The target was the DNA-binding-domain-containing methylated-DNA-[protein]-cysteine S-methyltransferase protein from Bacillaceae, or possibly one domain of it: MTQDFKQQVIQIVTSIPSGEWISYGDVAVLAGRPRAARAVSSILKREGDALPWHRVVAKGGRISIKEPELRRIQIQKLESEGLVISRSGAIM

The starting design was a minibinder of 83 residues: NIPKKFTAEELKEIFAELAEKAKGNPFALVYRIKRFLRRNREYIDKELFVKLGLEFLEEHLKELGIPEEEIKAHKNSLEVLLQ

A model of the two together, with the target as the first chain:
Amino acid sequence: MTQDFKQQVIQIVTSIPSGEWISYGDVAVLAGRPRAARAVSSILKREGDALPWHRVVAKGGRISIKEPELRRIQIQKLESEGLVISRSGAIM
Amino acid sequence: NIPKKFTAEELKEIFAELAEKAKGNPFALVYRIKRFLRRNREYIDKELFVKLGLEFLEEHLKELGIPEEEIKAHKNSLEVLLQ
């Protein structure tokens, strides 16, 4: 039986509690495709607010979204959940 | 002075607590083990943590009836995540 990578990503990301975070790479590893971090990002973009996409960040807690409005929204959501974001754009 | 590290016995108790909080979800358990290392690195002998973590994960998932191939996949994920 083949389980869809997309379904694995959805299951994993949905399980991350408020106030916590995971990297795109770690999601890819958990979903069984360790080198597929870009595919994780693509899935999150397509699913939008149906998932807590803001809790998925780059390695080391770095906010990697470049589009200014989405970057601001991600930071705002993380801060509303109690996380502190450095001036350099990393979760502390 | 160097911070005191968790002993093997303490780590086994910690893994049991993480498993209780994971509520039988293997993905949640693997994630919680990684998170514990990240949050407590200065109190952890990493080689001991990885060894005991992998042993606990395998034993716990067997008790849950998880198929051997899925257990192997979760162990591989944990190995990568704890590097």

The target site comprised Gln11, Ile12, Ser15, Asp26, Val29 and Leu30 in helices, and Ile16, Pro17, Gly19, Glu20, Trp21 and Ile22 in loops. All structures and binding changes were computed, not measured in the laboratory. Each trial made one edit to the best binder so far, called the reference, and was compared with it.

## Trial 1: Phe27Tyr

Phe27, in binder helix 2, had no assignable contacts, because the starting design could not be placed reliably on the target. In a word, the predicted effect of adding a hydroxyl was neutral. Placement stayed uncertain.

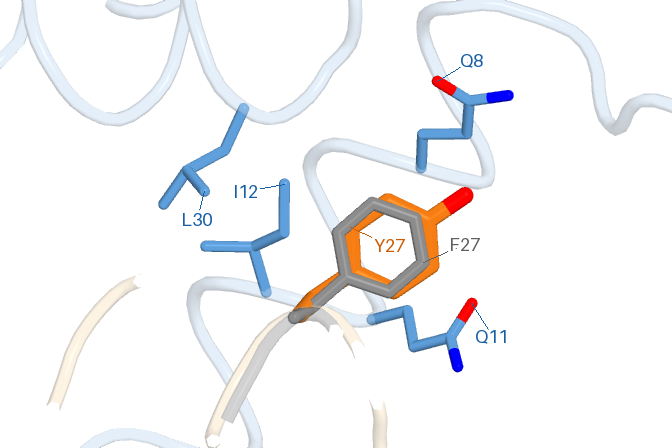
Phe27Tyr, with the old side chain gray, the new one orange, and target Gln8, Gln11, Ile12 and Leu30 blue. In every panel, a dashed line is a polar contact in that particular model; the text goes by what most predictions agree on, which may be fewer bonds.

## Trial 2: Lys34His

Binder Lys34, in helix 2 and also without known partners, became a shorter, mostly uncharged histidine. The binder's predicted hold on the target was essentially unchanged, and no clear pose emerged.

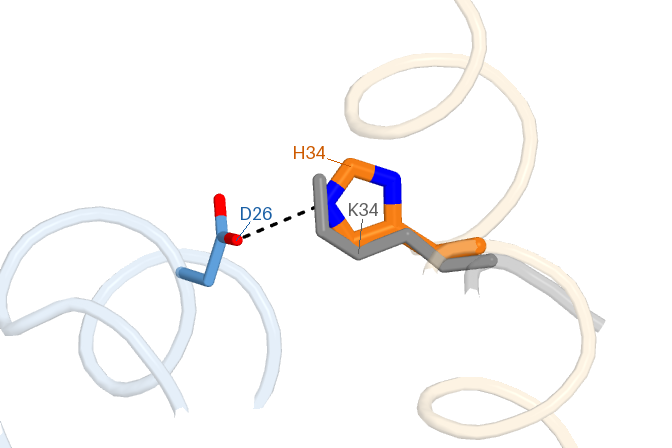
Lys34His, shown with target Asp26.

## Trial 3: Leu81Arg

Arginine introduced a charge at Leu81 in binder helix 4, whose contacts were unknown. Computed target engagement fell below the reference. Without a dependable pose, the cause could not be traced.

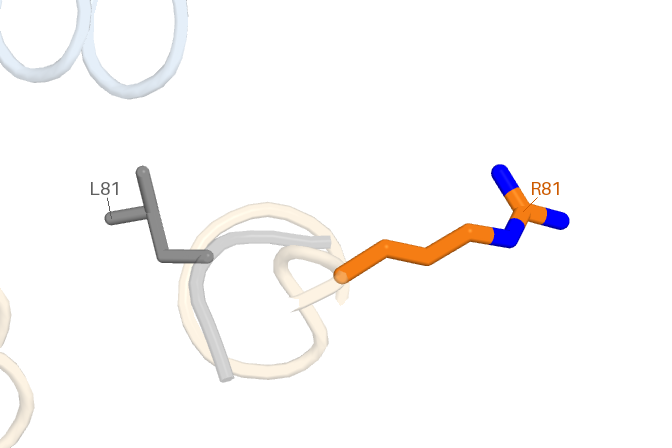
Leu81Arg, with the old binder overlaid on the new pose and no target residue near enough to draw.

## Trial 4: Leu81Tyr

The same leucine became a bulkier, aromatic tyrosine. The prediction, in a word, was worse. Again there were no trustworthy contacts to explain it.

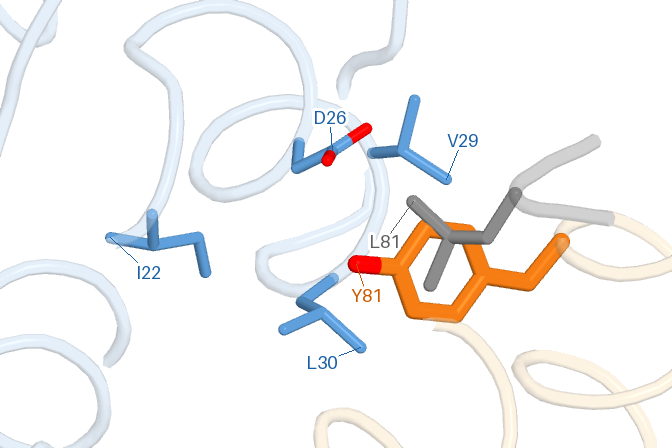
Leu81Tyr, with target Ile22, Asp26, Val29 and Leu30.

## Trial 5: Val80Thr

Binder Val80, likewise unplaced in helix 4, became threonine, similar in shape but polar. This variant's modelled hold was about the same, and its position remained unresolved.

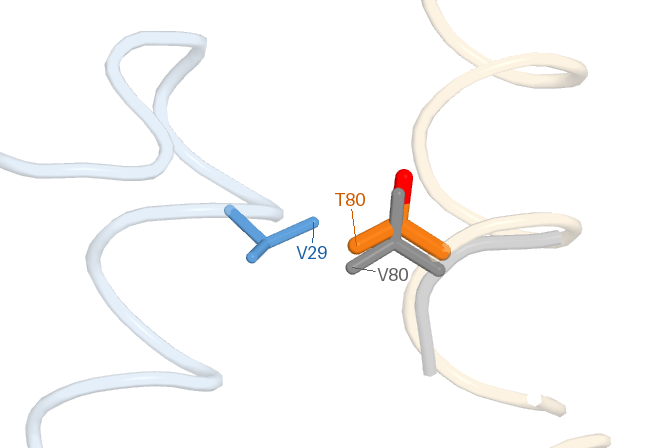
Val80Thr, shown with target Val29.

## Trial 6: Ser77Lys

Lysine replaced Ser77 in binder helix 4, which had no established partner. Predicted engagement was comparable to the reference, still without a settled pose. The starting design remained the reference.

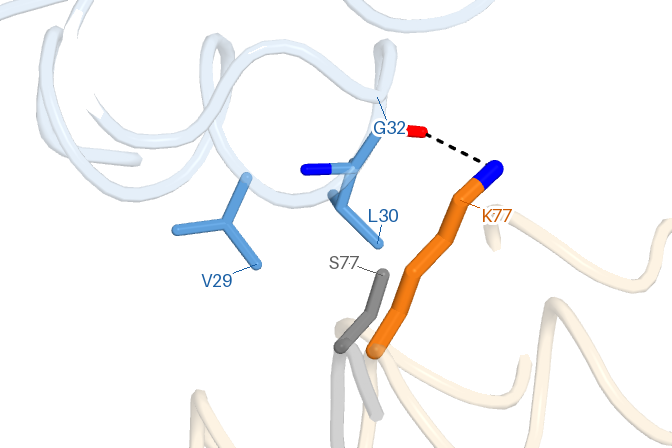
Ser77Lys, with target Val29, Leu30 and Gly32.

## Trial 7: Tyr31Ile

Tyr31 in binder helix 2, its contacts undetermined, became isoleucine. Put briefly, the prediction was far better. The binder now had a defined pose, with Ile31 resting against target Ile16 and Ile22. A compact, nonpolar side chain probably fitted this hydrophobic patch where a long phenolic one could not. The edit was carried forward into the new reference.

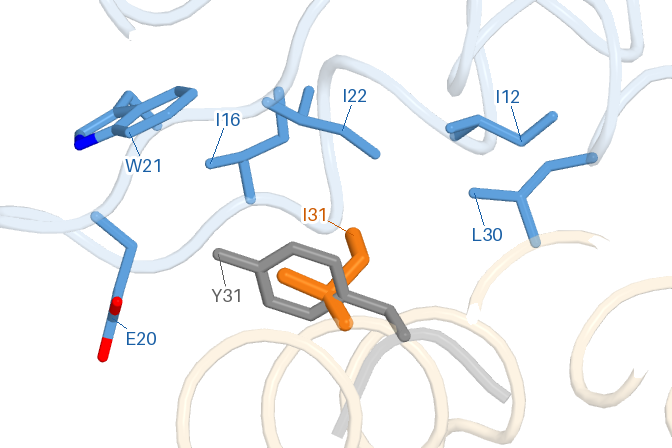
Tyr31Ile, with target Ile12, Ile16, Glu20, Trp21, Ile22 and Leu30.

## Trial 8: Lys34Arg

Arginine replaced binder Lys34, which both lay against target Asp26 and formed a salt bridge with it. The binder's predicted hold became far weaker. Arg34 kept the salt bridge but lost the packing, suggesting that charge alone was insufficient and the broad guanidinium group fitted less well.

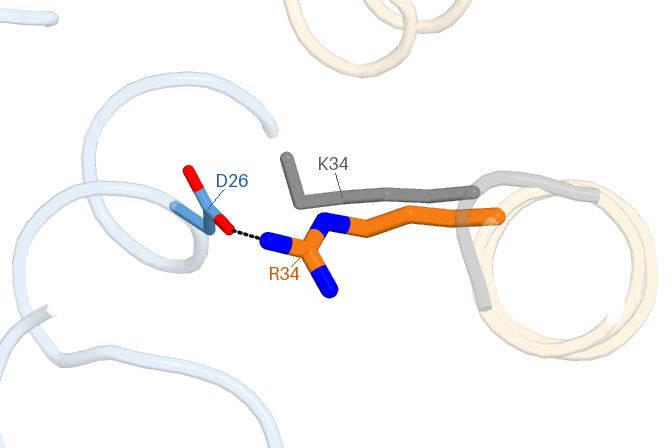
Lys34Arg, shown with target Asp26.

## Trial 9: Leu81Lys

Binder Leu81, which in this reference sat against target Asp26, Val29 and Leu30, became lysine. Computed engagement was greatly reduced, and the binder could no longer be placed reliably. Burying a charge against valine and leucine was probably costly.

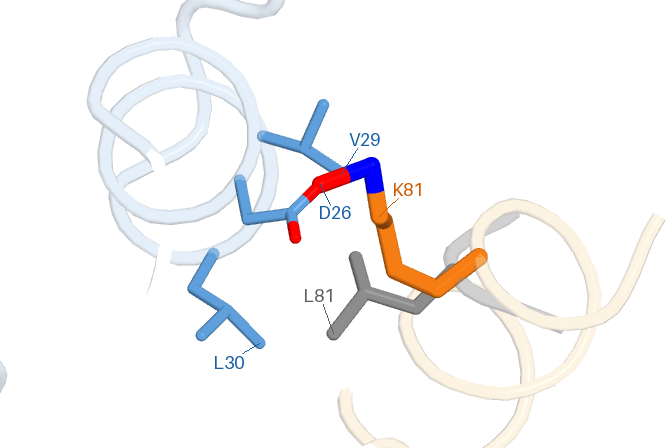
Leu81Lys, with target Asp26, Val29 and Leu30.

## Trial 10: His74Tyr

Tyrosine replaced His74 in binder helix 4, which made no consistent target contact. In a word, the modelled effect was neutral. Tyr74 found no lasting partner either, as expected of a position outside the interface.

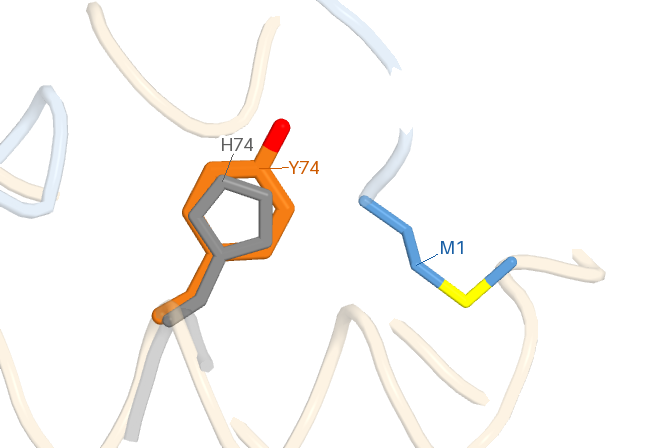
His74Tyr, shown with target Met1.

## Trial 11: Ala73Val

Ala73, in the same binder helix and also lacking a steady partner, became valine. This variant's predicted hold was weaker. Val73 touched target Met1, but that added contact did not explain the decline.

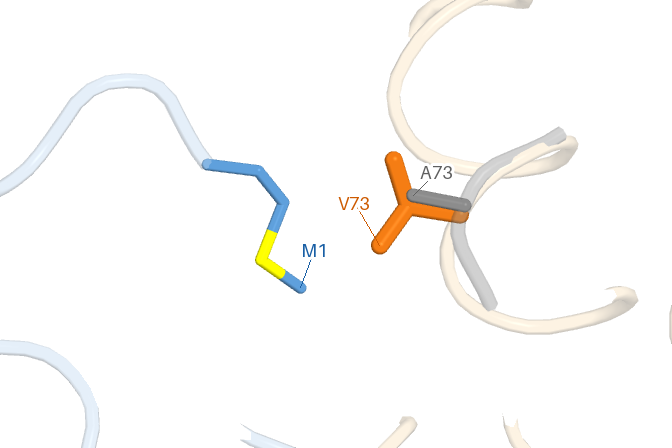
Ala73Val, shown with target Met1.

## Trial 12: Leu81Gln

Glutamine replaced binder Leu81 where it met target Asp26, Val29 and Leu30. Predicted engagement dropped far below the reference, and the pose became uncertain. Since glutamine is uncharged, losing nonpolar surface here seemed damaging in itself.

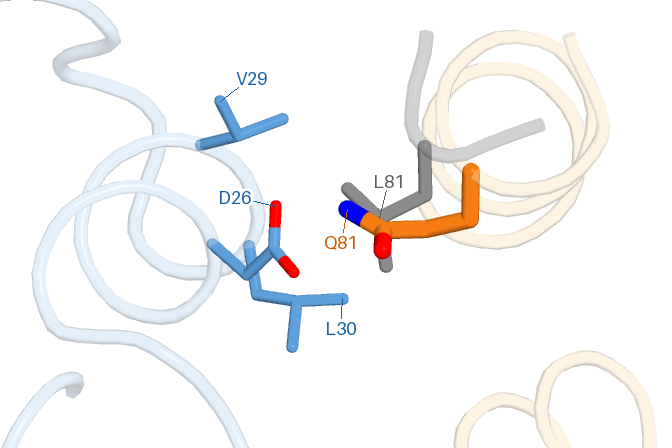
Leu81Gln, with target Asp26, Val29 and Leu30.

## Trial 13: Leu81Tyr

Binder Leu81, touching those same three target residues, became tyrosine, this time with Ile31 present. In short, the prediction was far worse. Tyr81 still met target Asp26 and Leu30 but not Val29, and binder Lys34 lost its salt bridge to Asp26. The ring was probably too bulky, disturbing the neighbouring contact as well.

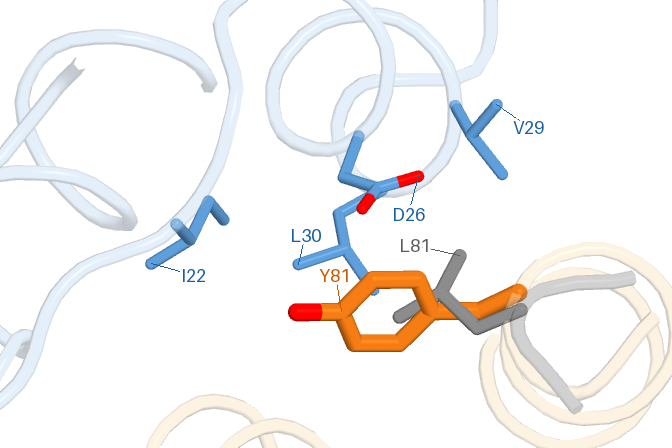
Leu81Tyr, with target Ile22, Asp26, Val29 and Leu30.

## Trial 14: Arg35Gly

Glycine replaced Arg35 in binder helix 2, which lay against target Glu20 and formed a salt bridge with it. The binder's predicted hold became far stronger.

Gly35 only grazed Glu20, and binder Arg32 lost its own bridge to that residue. However, binder Arg38 now paired with Glu20 and hydrogen-bonded to the backbone of target Trp21, while binder Ile31 reached target Pro17. Removing a long side chain may have let the helix settle against this loop, outweighing glycine's usual cost to helix stability. The edit joined Tyr31Ile in the reference.

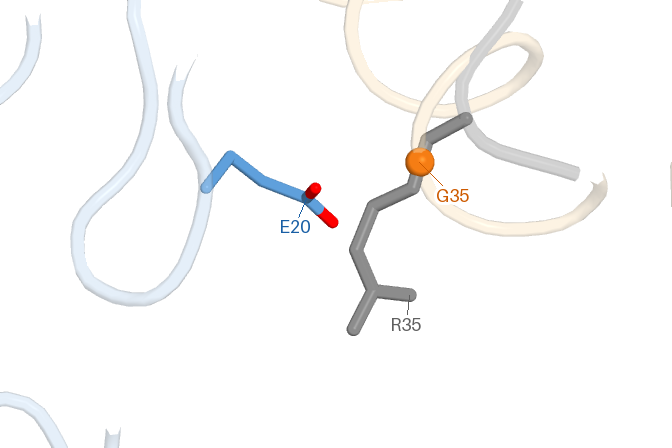
Arg35Gly, shown with target Glu20.

## Trial 15: Ser77Ile

Binder Ser77, which only brushed target Val29 and Leu30, became isoleucine. Computed engagement was sharply reduced. Ile77 pressed against target Leu30 and binder Ile31 gained target Glu20, but binder Ile31, Lys34 and Leu81 lost their packing with target Leu30, Asp26 and Val29, respectively. The branched side chain probably acted as a wedge.

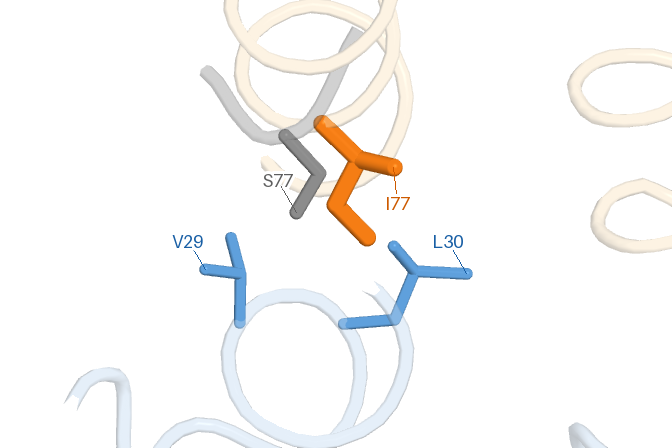
Ser77Ile, with target Val29 and Leu30.

## Trial 16: Val80Lys

Lysine replaced binder Val80, which rested on target Val29. In a word, the predicted effect was neutral. Lys80 kept the contact, perhaps through its hydrocarbon stem while the charge stayed in solvent.

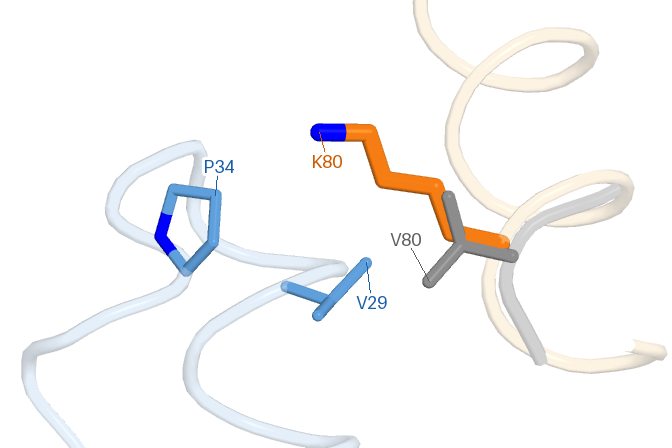
Val80Lys, with target Val29 and Pro34.

## Trial 17: Arg32Val

Arg32 in binder helix 2, which leaned on target Pro17, became valine. The modelled hold was about the same. Val32 met target Pro17 and Glu20, and binder Val30 reached target Leu30, but binder Ile31 lost Pro17. Gains and losses may have cancelled, and the edit was not kept.

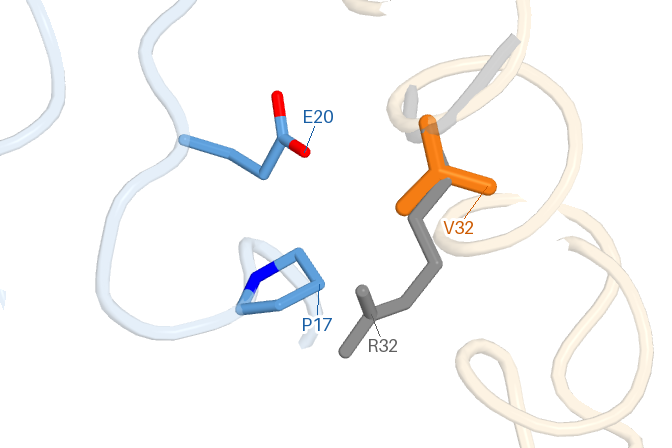
Arg32Val, with target Pro17 and Glu20.

## Trial 18: Arg32Phe

Phenylalanine replaced the same arginine beside target Pro17. Predicted engagement was comparable to the reference, which was retained. Phe32 touched target Pro17 and Glu20, and binder Ile31 also gained Glu20. Quite different side chains apparently covered the proline about equally well.

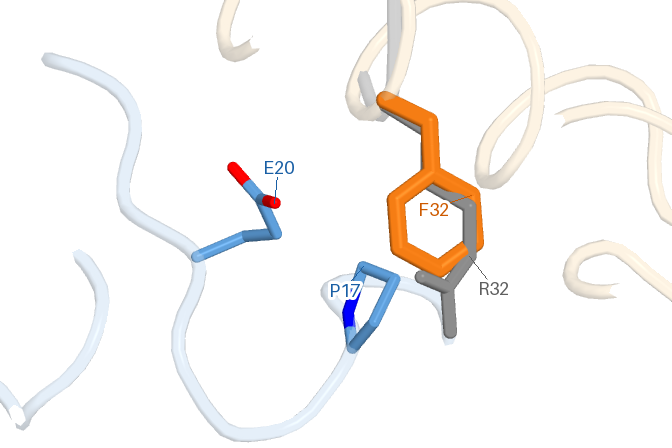
Arg32Phe, with target Pro17 and Glu20.

## The resulting design

The best design carried Tyr31Ile and Arg35Gly, had a confidently modelled interface, and was predicted to bind far better than the start: NIPKKFTAEELKEIFAELAEKAKGNPFALVIRIKGFLRRNREYIDKELFVKLGLEFLEEHLKELGIPEEEIKAHKNSLEVLLQ

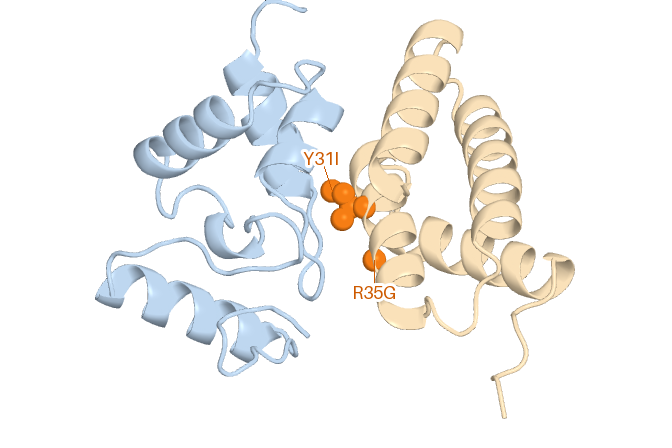
The final complex, with the target pale blue, the binder pale orange, and side chains differing from the start as orange spheres.

The predictions favored a closely fitted nonpolar centre supplied by two binder helices. Ile31 covered target Ile16, Pro17, Ile22 and Leu30, while Leu81 met target Asp26, Val29 and Leu30. Both positions did best with a medium-sized aliphatic side chain. Binder Phe27 extended this surface over target Gln11, Ile12 and Leu30, although it was varied only before a clear pose existed.

Polar contacts bordered the centre. Binder Lys34 paired with target Asp26, and binder Arg38 and Arg39 with target Glu20. Arg38 also hydrogen-bonded to the target's Trp21 backbone, and binder Asn25 to target Ser15. Of these, only position 34 was varied, and lysine was strongly preferred to arginine. Nearby, glycine was favored over arginine at binder position 35, whereas positions 32, 74 and 80 tolerated the replacements tried.

The predictions argued against tyrosine at binder position 31, charged, polar or aromatic residues at 81, isoleucine at 77 and valine at 73. Overall, they favored side chains that left room for their neighbours' contacts, even at the price of a contact of their own.